# Substitutions at the interface of a HisH minibinder

The target is the bacterial imidazole glycerol phosphate synthase subunit HisH.

Target sequence: MRTSVAIIDVGINNLLSVTSAFEFCGAKVSLVKNENDLLQAERLVLPGVGAFKDGMKKLEGEQLISGIKKISEEGKPLLGICLGMQMLFDSSLEFGLSPGLGLIPGKVVPIPPKDKSENNIRIPHIGWSSLYPCGDAGMWEETVFKKVKVGSFVYFVHSFMAVPEQGKHILAETQYCGHRIVAAVKKDNIFGCQFHPEKSGEVGLSIIDAFLQET

Starting minibinder: LSRRMREKLEELKRVMADVKAALRRELGVEVRVKVRPAPGGRLLADLPPTVLPPDVSLQDADRFTERRVKANLDLPFVTEPDREGIIKVLVRVG

Co-folded model of the target and the binder:
Amino acid sequence: MRTSVAIIDVGINNLLSVTSAFEFCGAKVSLVKNENDLLQAERLVLPGVGAFKDGMKKLEGEQLISGIKKISEEGKPLLGICLGMQMLFDSSLEFGLSPGLGLIPGKVVPIPPKDKSENNIRIPHIGWSSLYPCGDAGMWEETVFKKVKVGSFVYFVHSFMAVPEQGKHILAETQYCGHRIVAAVKKDNIFGCQFHPEKSGEVGLSIIDAFLQET
Amino acid sequence: LSRRMREKLEELKRVMADVKAALRRELGVEVRVKVRPAPGGRLLADLPPTVLPPDVSLQDADRFTERRVKANLDLPFVTEPDREGIIKVLVRVG
Repeated sequence: MRTSVAIIDVGINNLLSVTSAFEFCGAKVSLVKNENDLLQAERLVLPGVGAFKDGMKKLEGEQLISGIKKISEEGKPLLGICLGMQMLFDSSLEFGLSPGLGLIPGKVVPIPPKDKSENNIRIPHIGWSSLYPCGDAGMWEETVFKKVKVGSFVYFVHSFMAVPEQGKHILAETQYCGHRIVAAVKKDNIFGCQFHPEKSGEVGLSIIDAFLQET
Repeated sequence: LSRRMREKLEELKRVMADVKAALRRELGVEVRVKVRPAPGGRLLADLPPTVLPPDVSLQDADRFTERRVKANLDLPFVTEPDREGIIKVLVRVG
């Protein structure tokens, strides 16, 4: 029996790569566009690219915000990818203050545009960057990172970054031009990654596979 | 190789020939193609670009490849560029 996963489809995302990666890992993928189908999900994926404000408006317009919160409060696994991770937070400063889902305390801010030497850096952060735990590497052993080797490379493309209020929610970090970037977060059954696991080779597929095994 | 694996290998070769032709026609991207079996009931196609026009990114070519394979192959697969810029198509048969 294949593990079922519901992927939220409100037009703020590139679903082909995400769907393909989950199918490759053996999942039965359902695309959900409304609250009734969402509430029947056993696992939920919130993908996304683009502007935080637009993403939140589309979730609100399809009346999905309360359903996402309800599924999460019921303890069902939730994975936010790229923009989807950012929307897990309280708010974003992208184009003014925009409220998020408020599932993980914190905010989303621009990547600082200059390095320590005051030289401009390239934004967005595009490319393969390495993953490190926030603290002891053992923290990954009971998470979606359980098969990830410290220093493994994953694919990033983003202009904004999450700043969790509490360090205990930071699962992984990377470095970009001397800036510390939160690469992944965890709060109970809620997971998020700033990188694209669907584009990150065997490392990304191991994260997807581990997420499908979450109960 | 099992009969099923040989059949799907030949199918993947045909799909990759179509992808190669379509990449050249639609994006001006030229690739070599190598298709082989891989461990664990898998097939792998490597598509190193030999020509990548200045206005076409590796990500554009990867996305085009993904869409074209999805349209023509009824098996689970993923595509990704590696660090060396080779587009890889990994297919699960078993």

All structures and binding outcomes described here are computational predictions, not measurements.

## The binder's second helix

The first mutant puts glutamine in place of Arg63 and aspartate in place of Glu66, both in the binder's second helix. It is a poorer predicted binder than the template, meaning the best design so far, here the starting sequence. Arg63 only grazes the target's Asn14, but Glu66 lies against target Leu16 and Ser17, hydrogen bonds to Ser17 and forms a salt bridge with Lys199. Aspartate keeps the charge on a shorter arm and may not reach these partners, though the mutant has no reliable pose to confirm this.

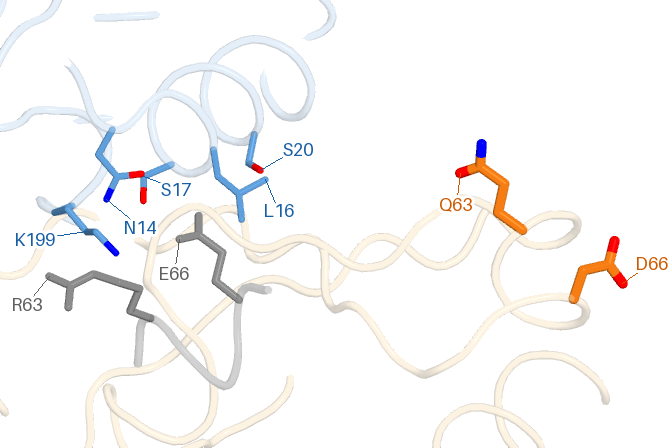
Aspartate for Glu66 and glutamine for Arg63, overlaid on the template's pose, with old side chains gray, new ones orange and target Asn14, Leu16, Ser17 and Lys199 blue. In every panel, a dashed line is a polar contact in that particular model; the text counts only contacts that most of the models share.

With methionine in place of Gln59 and proline in place of Glu66, computed binding goes down, and the binder's placement is uncertain. Methionine is ill suited to replace the hydrogen bond from Gln59 to the target's Tyr155. Proline removes the charge facing target Lys199 and tends to disrupt helices, so either substitution could be responsible.

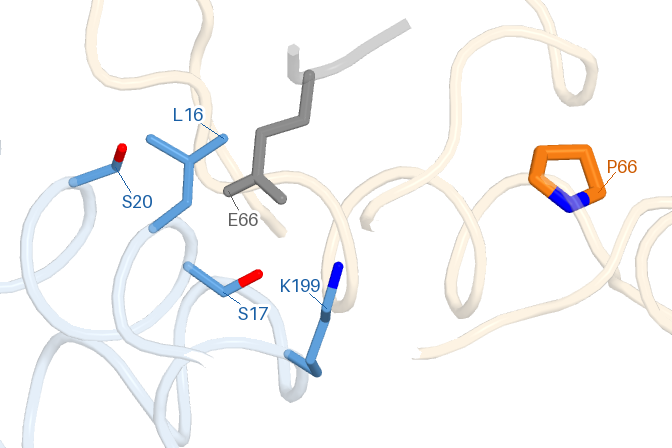
Proline for Glu66, overlaid on the template's pose near target Leu16, Ser17 and Lys199.

Aspartate in place of loop residue Pro49, with glutamate in place of Arg67 in the helix, is expected to enhance affinity greatly. Position 49 has no stable target contact before or after. Arg67 rests against the target's Leu16, which glutamate only brushes. Elsewhere, binder Arg92 gains a hydrogen bond to the backbone of target Glu23, while binder Lys70 loses its salt bridge to that residue, and binder Glu66 and Glu80 lose bonds to the target's backbone. These contacts do not explain the gain. The mutant becomes the template, carrying both substitutions forward.

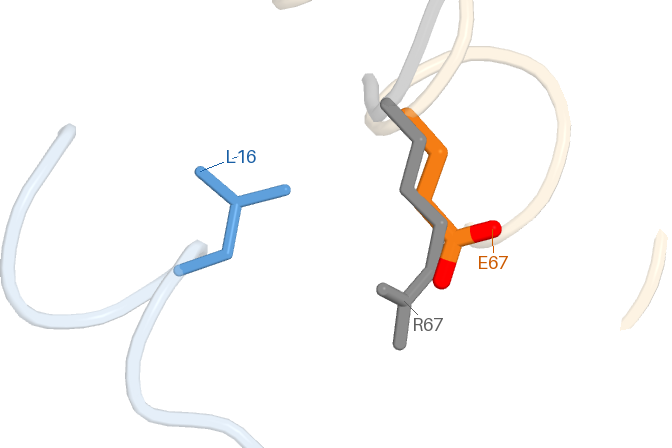
Glutamate for Arg67 beside target Leu16.

## Around the target's Phe24

The next mutant has aspartate in place of Gln59 and phenylalanine in place of Pro76, and its predicted affinity is far lower. In the template, Gln59 both leans on and hydrogen bonds to target Tyr155, while Pro76, in a loop, lightly touches target Glu23 and Phe24. Aspartate may be too short for the first role, or phenylalanine may unsettle the loop. With no dependable pose, both remain guesses.

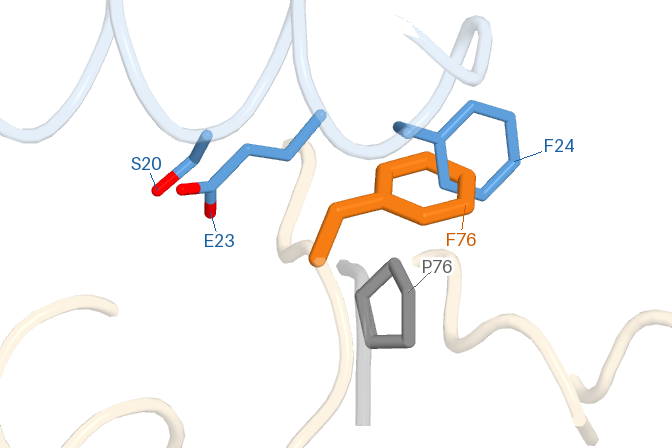
Phenylalanine for Pro76, overlaid on the template's pose near target Ser20, Glu23 and Phe24.

Threonine in place of Glu67 and tryptophan in place of Leu90 make a much poorer predicted binder, one that cannot be placed with confidence. Glu67 hardly meets the target, though threonine is less at home in a helix. Leu90, on the fourth strand, makes a hydrophobic contact with target Phe24, where a bulky double ring may fit badly.

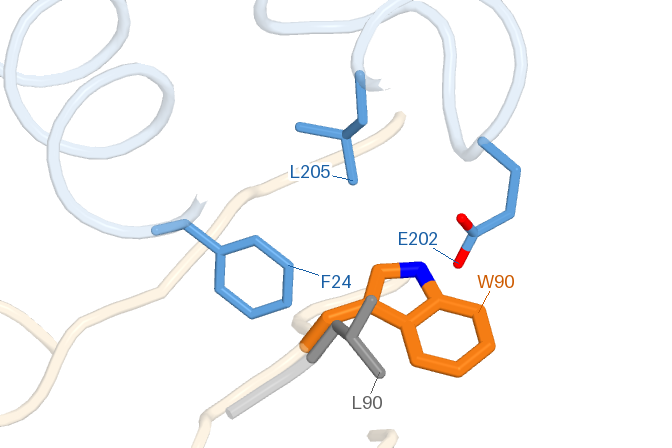
Tryptophan for Leu90, overlaid on the template's pose near target Phe24, Glu202 and Leu205.

Tryptophan in place of Leu90 returns, now with tyrosine in place of Arg42 on the second strand, and the mutant is far inferior by the score. Both new rings sit against target Phe24, as the old side chains do, but the salt bridge from Arg42 to target Glu202 disappears. Binder Glu80 regains a hydrogen bond to the backbone of target Gly201. Two large losses sharing Trp90 cast suspicion on it, although neither tests it alone.

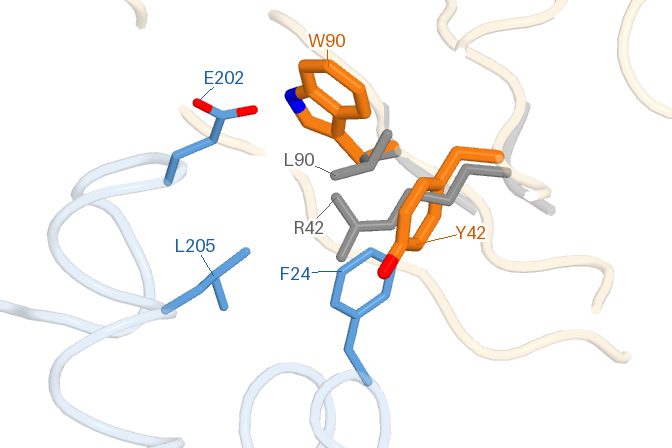
Tryptophan for Leu90 and tyrosine for Arg42, with target Phe24, Glu202 and Leu205.

## The third and fourth strands

With glutamate in place of Lys20 and tryptophan in place of Glu80, computed binding goes up. Binder position 20, in the first helix, makes no lasting contact with the target in either form. On the third strand, Glu80 rests only on target Lys199, whereas tryptophan spreads across Trp128, Lys199 and Gly201. A broad ring suits a surface made of another aromatic ring, a lysine's carbon chain and a glycine's exposed backbone, so it is a plausible source of the gain, though not an isolated one. Both substitutions enter the template.

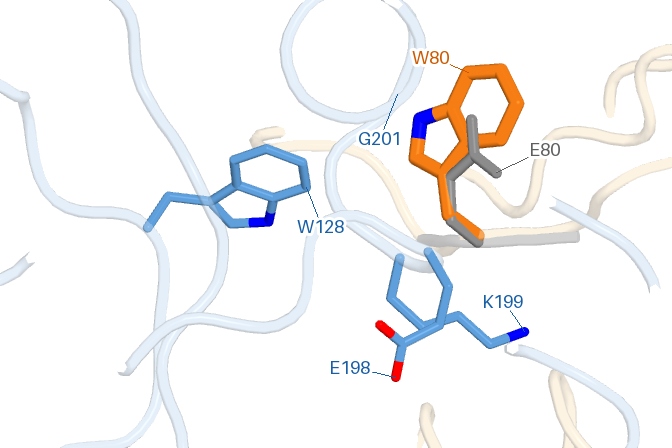
Tryptophan for Glu80 among target Trp128, Glu198, Lys199 and Gly201.

On the fourth strand, histidine in place of Val91 and isoleucine in place of Arg92 are expected to reduce affinity. Position 91 just skims target Phe24 either way. Arg92 lies against that ring and also hydrogen bonds to the backbone of target Glu23 and Phe24. Isoleucine keeps the packing but has no side-chain donor, which suggests that hydrophobic contact alone does only part of the job here.

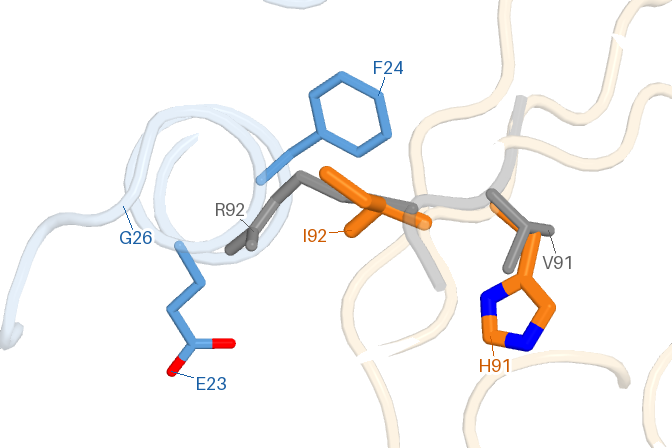
Isoleucine for Arg92 and histidine for Val91, beside target Glu23, Phe24 and Gly26.

Proline in place of Val31 and glutamine in place of Trp80 give lower predicted affinity. Position 31 is in a loop with no consistent target contact. Gln80 still meets target Gly201 and adds a hydrogen bond to the backbone of Glu198, but gives up the packing against Trp128 and Lys199. Binder Pro76 also loses its packing with target Phe24. The new bond may not repay the lost surface, though the proline could also strain the fold.

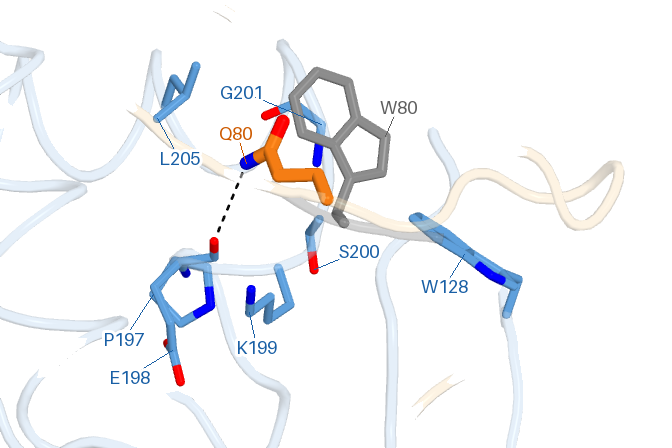
Glutamine for Trp80, with target Trp128, Glu198, Lys199 and Gly201.

When the binder takes methionine in place of Glu67 and glutamine in place of Thr79, computed binding drops sharply and no trustworthy pose emerges. Glu67 has only a glancing contact with target Leu16. Thr79, on the third strand, hydrogen bonds to target Lys199 through both backbone and side chain, an arrangement that the longer glutamine might upset. Yet both mutants that replace Glu67 fall heavily, so that position may matter more than its contacts imply.

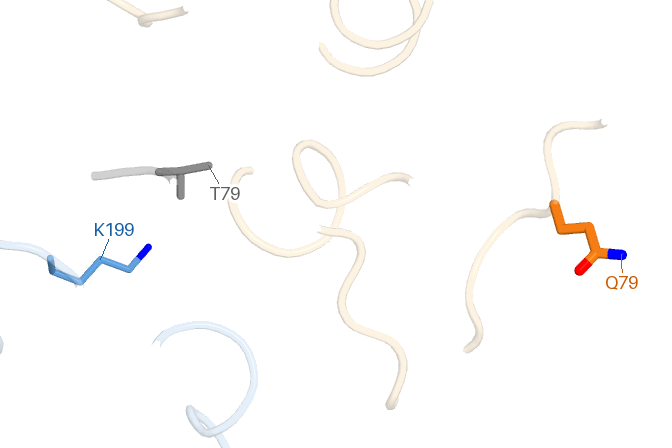
Glutamine for Thr79, overlaid on the template's pose beside target Lys199.

A mutant with histidine in place of Trp80 and tyrosine in place of Asp82 is inferior by the score. His80 touches the same target residues as tryptophan, Tyr82 settles against target Trp128 where aspartate scarcely reaches, and binder Pro81 gains contact with target Tyr155. The contacts offer no clear reason for the decline, although histidine's smaller, more polar ring may cover the patch less well.

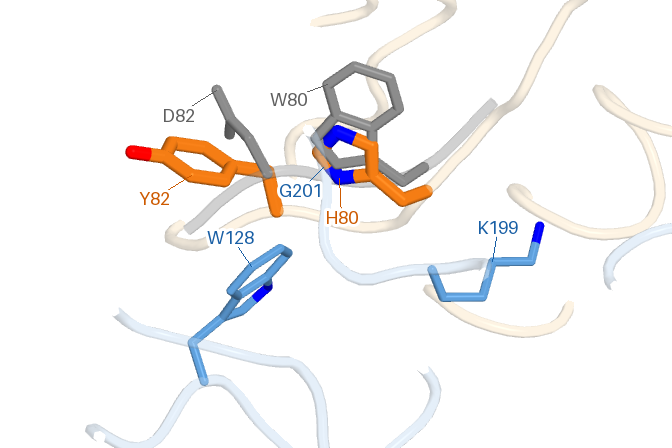
Histidine for Trp80 and tyrosine for Asp82, with target Trp128, Lys199 and Gly201.

## Across the helix, loop and sheet

Glycine in place of Glu66, together with tyrosine in place of loop residue Arg83, yields a poorer predicted binder. Glycine loses the hydrogen bond to target Ser17 and the salt bridge to Lys199, retaining only a faint touch on Leu16. Arg83 lies against target Trp128 and Phe153, as arginine often does with aromatic rings, while tyrosine keeps only Trp128. Binder Glu67 now rests on target Leu16, and Arg92 loses its bond to target Glu23. Either substitution could account for the decline.

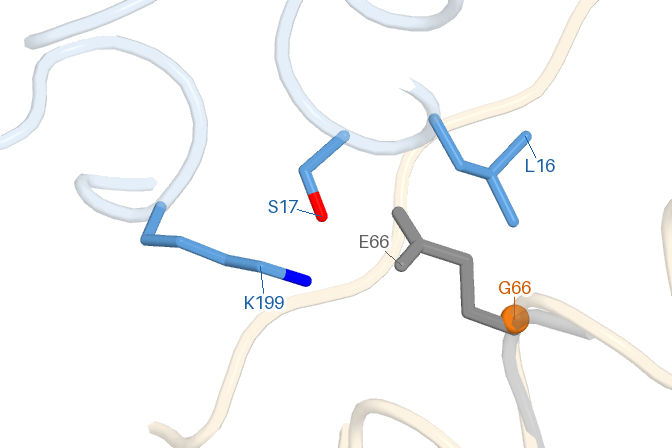
Glycine for Glu66 near target Leu16, Ser17 and Lys199.

With glutamine in place of Arg42 and arginine in place of Gln59, predicted affinity is about the same, and the template stays. Position 42 loses its salt bridge to target Glu202, position 59 trades a hydrogen bond with target Tyr155 for packing against it, and binder Arg92 lets go of target Glu23. These polar contacts appear dispensable, or else the new packing offsets them.

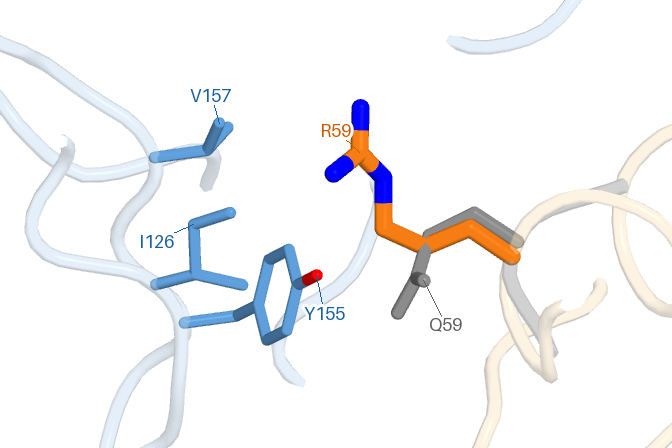
Arginine for Gln59, with target Ile126, Tyr155 and Val157.

Leucine in place of Arg42 and tyrosine in place of Phe77 leave computed binding essentially unchanged, so neither is kept. Leucine exchanges the salt bridge with target Glu202 for hydrophobic contact with Phe24. On the third strand, Phe77 merely grazes target Ser20 and Phe24, whereas tyrosine, with its added hydroxyl, sits against Ser20 and hydrogen bonds to it. Binder Arg92 again loses its bond to target Glu23, and the gains and losses may simply cancel.

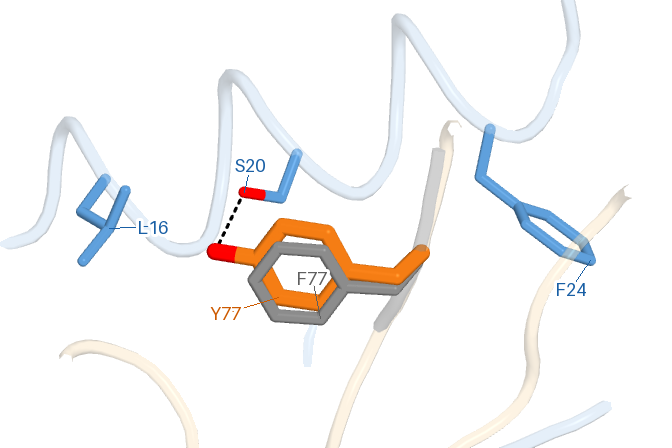
Tyrosine for Phe77 beside target Leu16, Ser20 and Phe24.

Asparagine in place of Glu66 and proline in place of Arg83 are expected to reduce affinity. Shorter and uncharged, Asn66 stays against target Leu16 but bonds to neither Ser17 nor Lys199. Pro83 keeps target Trp128 and loses Phe153. The same partners are lost with glycine and tyrosine at these positions, which suggests they matter without showing which position matters more.

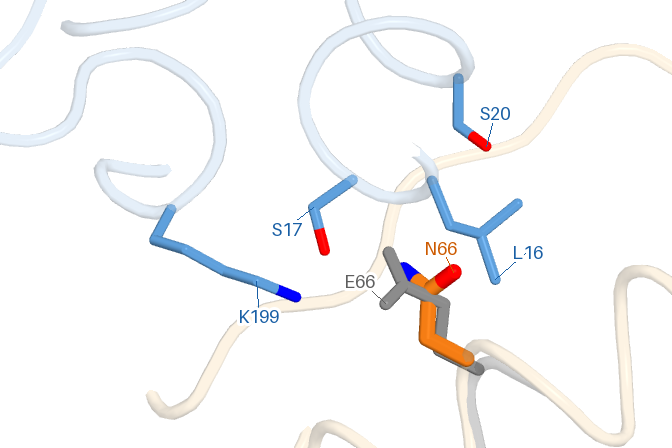
Asparagine for Glu66 near target Leu16, Ser17, Ser20 and Lys199.

With phenylalanine in place of Lys70 on the second helix and tryptophan in place of Val78 on the third strand, predicted affinity is far lower. Position 70 rests on target Leu16 in both designs. Val78 nestles against target Phe24 and Leu205, and tryptophan reaches these plus Ala21, Glu198 and Gly201. The extra contacts may reflect crowding at a site suited to a small side chain, although losing the charge of Lys70 could also contribute.

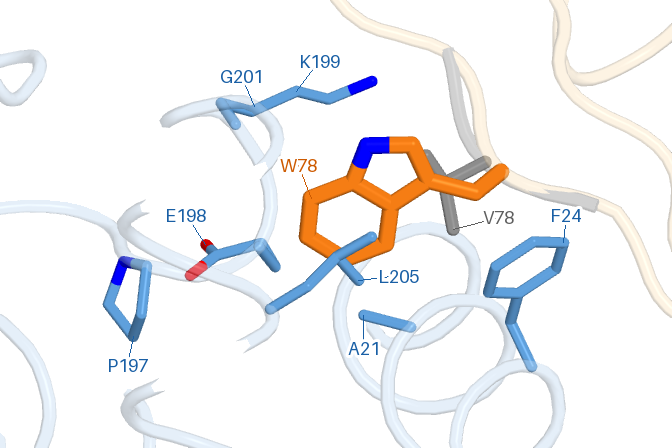
Tryptophan for Val78 among target Ala21, Phe24, Glu198, Gly201 and Leu205.

## The interface as a whole

The best design carries glutamate in place of Lys20, aspartate in place of Pro49, glutamate in place of Arg67 and tryptophan in place of Glu80. It is a far better predicted binder than the starting design, and its interface is modelled with confidence.

Final sequence: LSRRMREKLEELKRVMADVEAALRRELGVEVRVKVRPAPGGRLLADLPDTVLPPDVSLQDADRFTEERVKANLDLPFVTWPDREGIIKVLVRVG

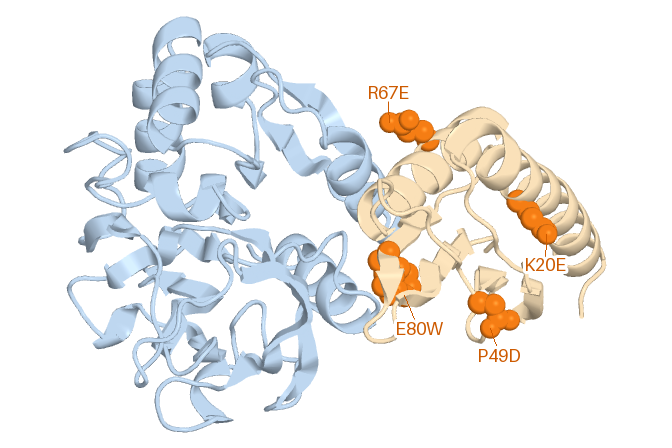
The final complex, with the target pale blue, the binder pale orange and the side chains that differ from the start as orange spheres.

Because every mutant pairs two substitutions, the preferences of single positions are inferences. The predictions favor a binder that surrounds the target's Lys199 with polar partners: Asp62, Thr79 and a full-length glutamate at 66, which also reaches target Ser17. They favor a large aromatic ring at binder position 80, covering target Trp128, Lys199 and Gly201, and arginine at 83 against target Trp128 and Phe153. Around the target's Phe24, they favor modest aliphatic side chains at binder positions 78 and 90, with arginine at 92 to bond to the target's backbone.

The binder's acidic pair, Asp49 and Glu67, is also favored, for reasons the contacts leave open, while positions 42 and 59 tolerate some variation. The predictions argue against shortening Glu66, shrinking Trp80, removing the hydrogen bond donors of Arg92, or putting large aromatic rings at positions 76, 78 and 90 beside the target's Phe24.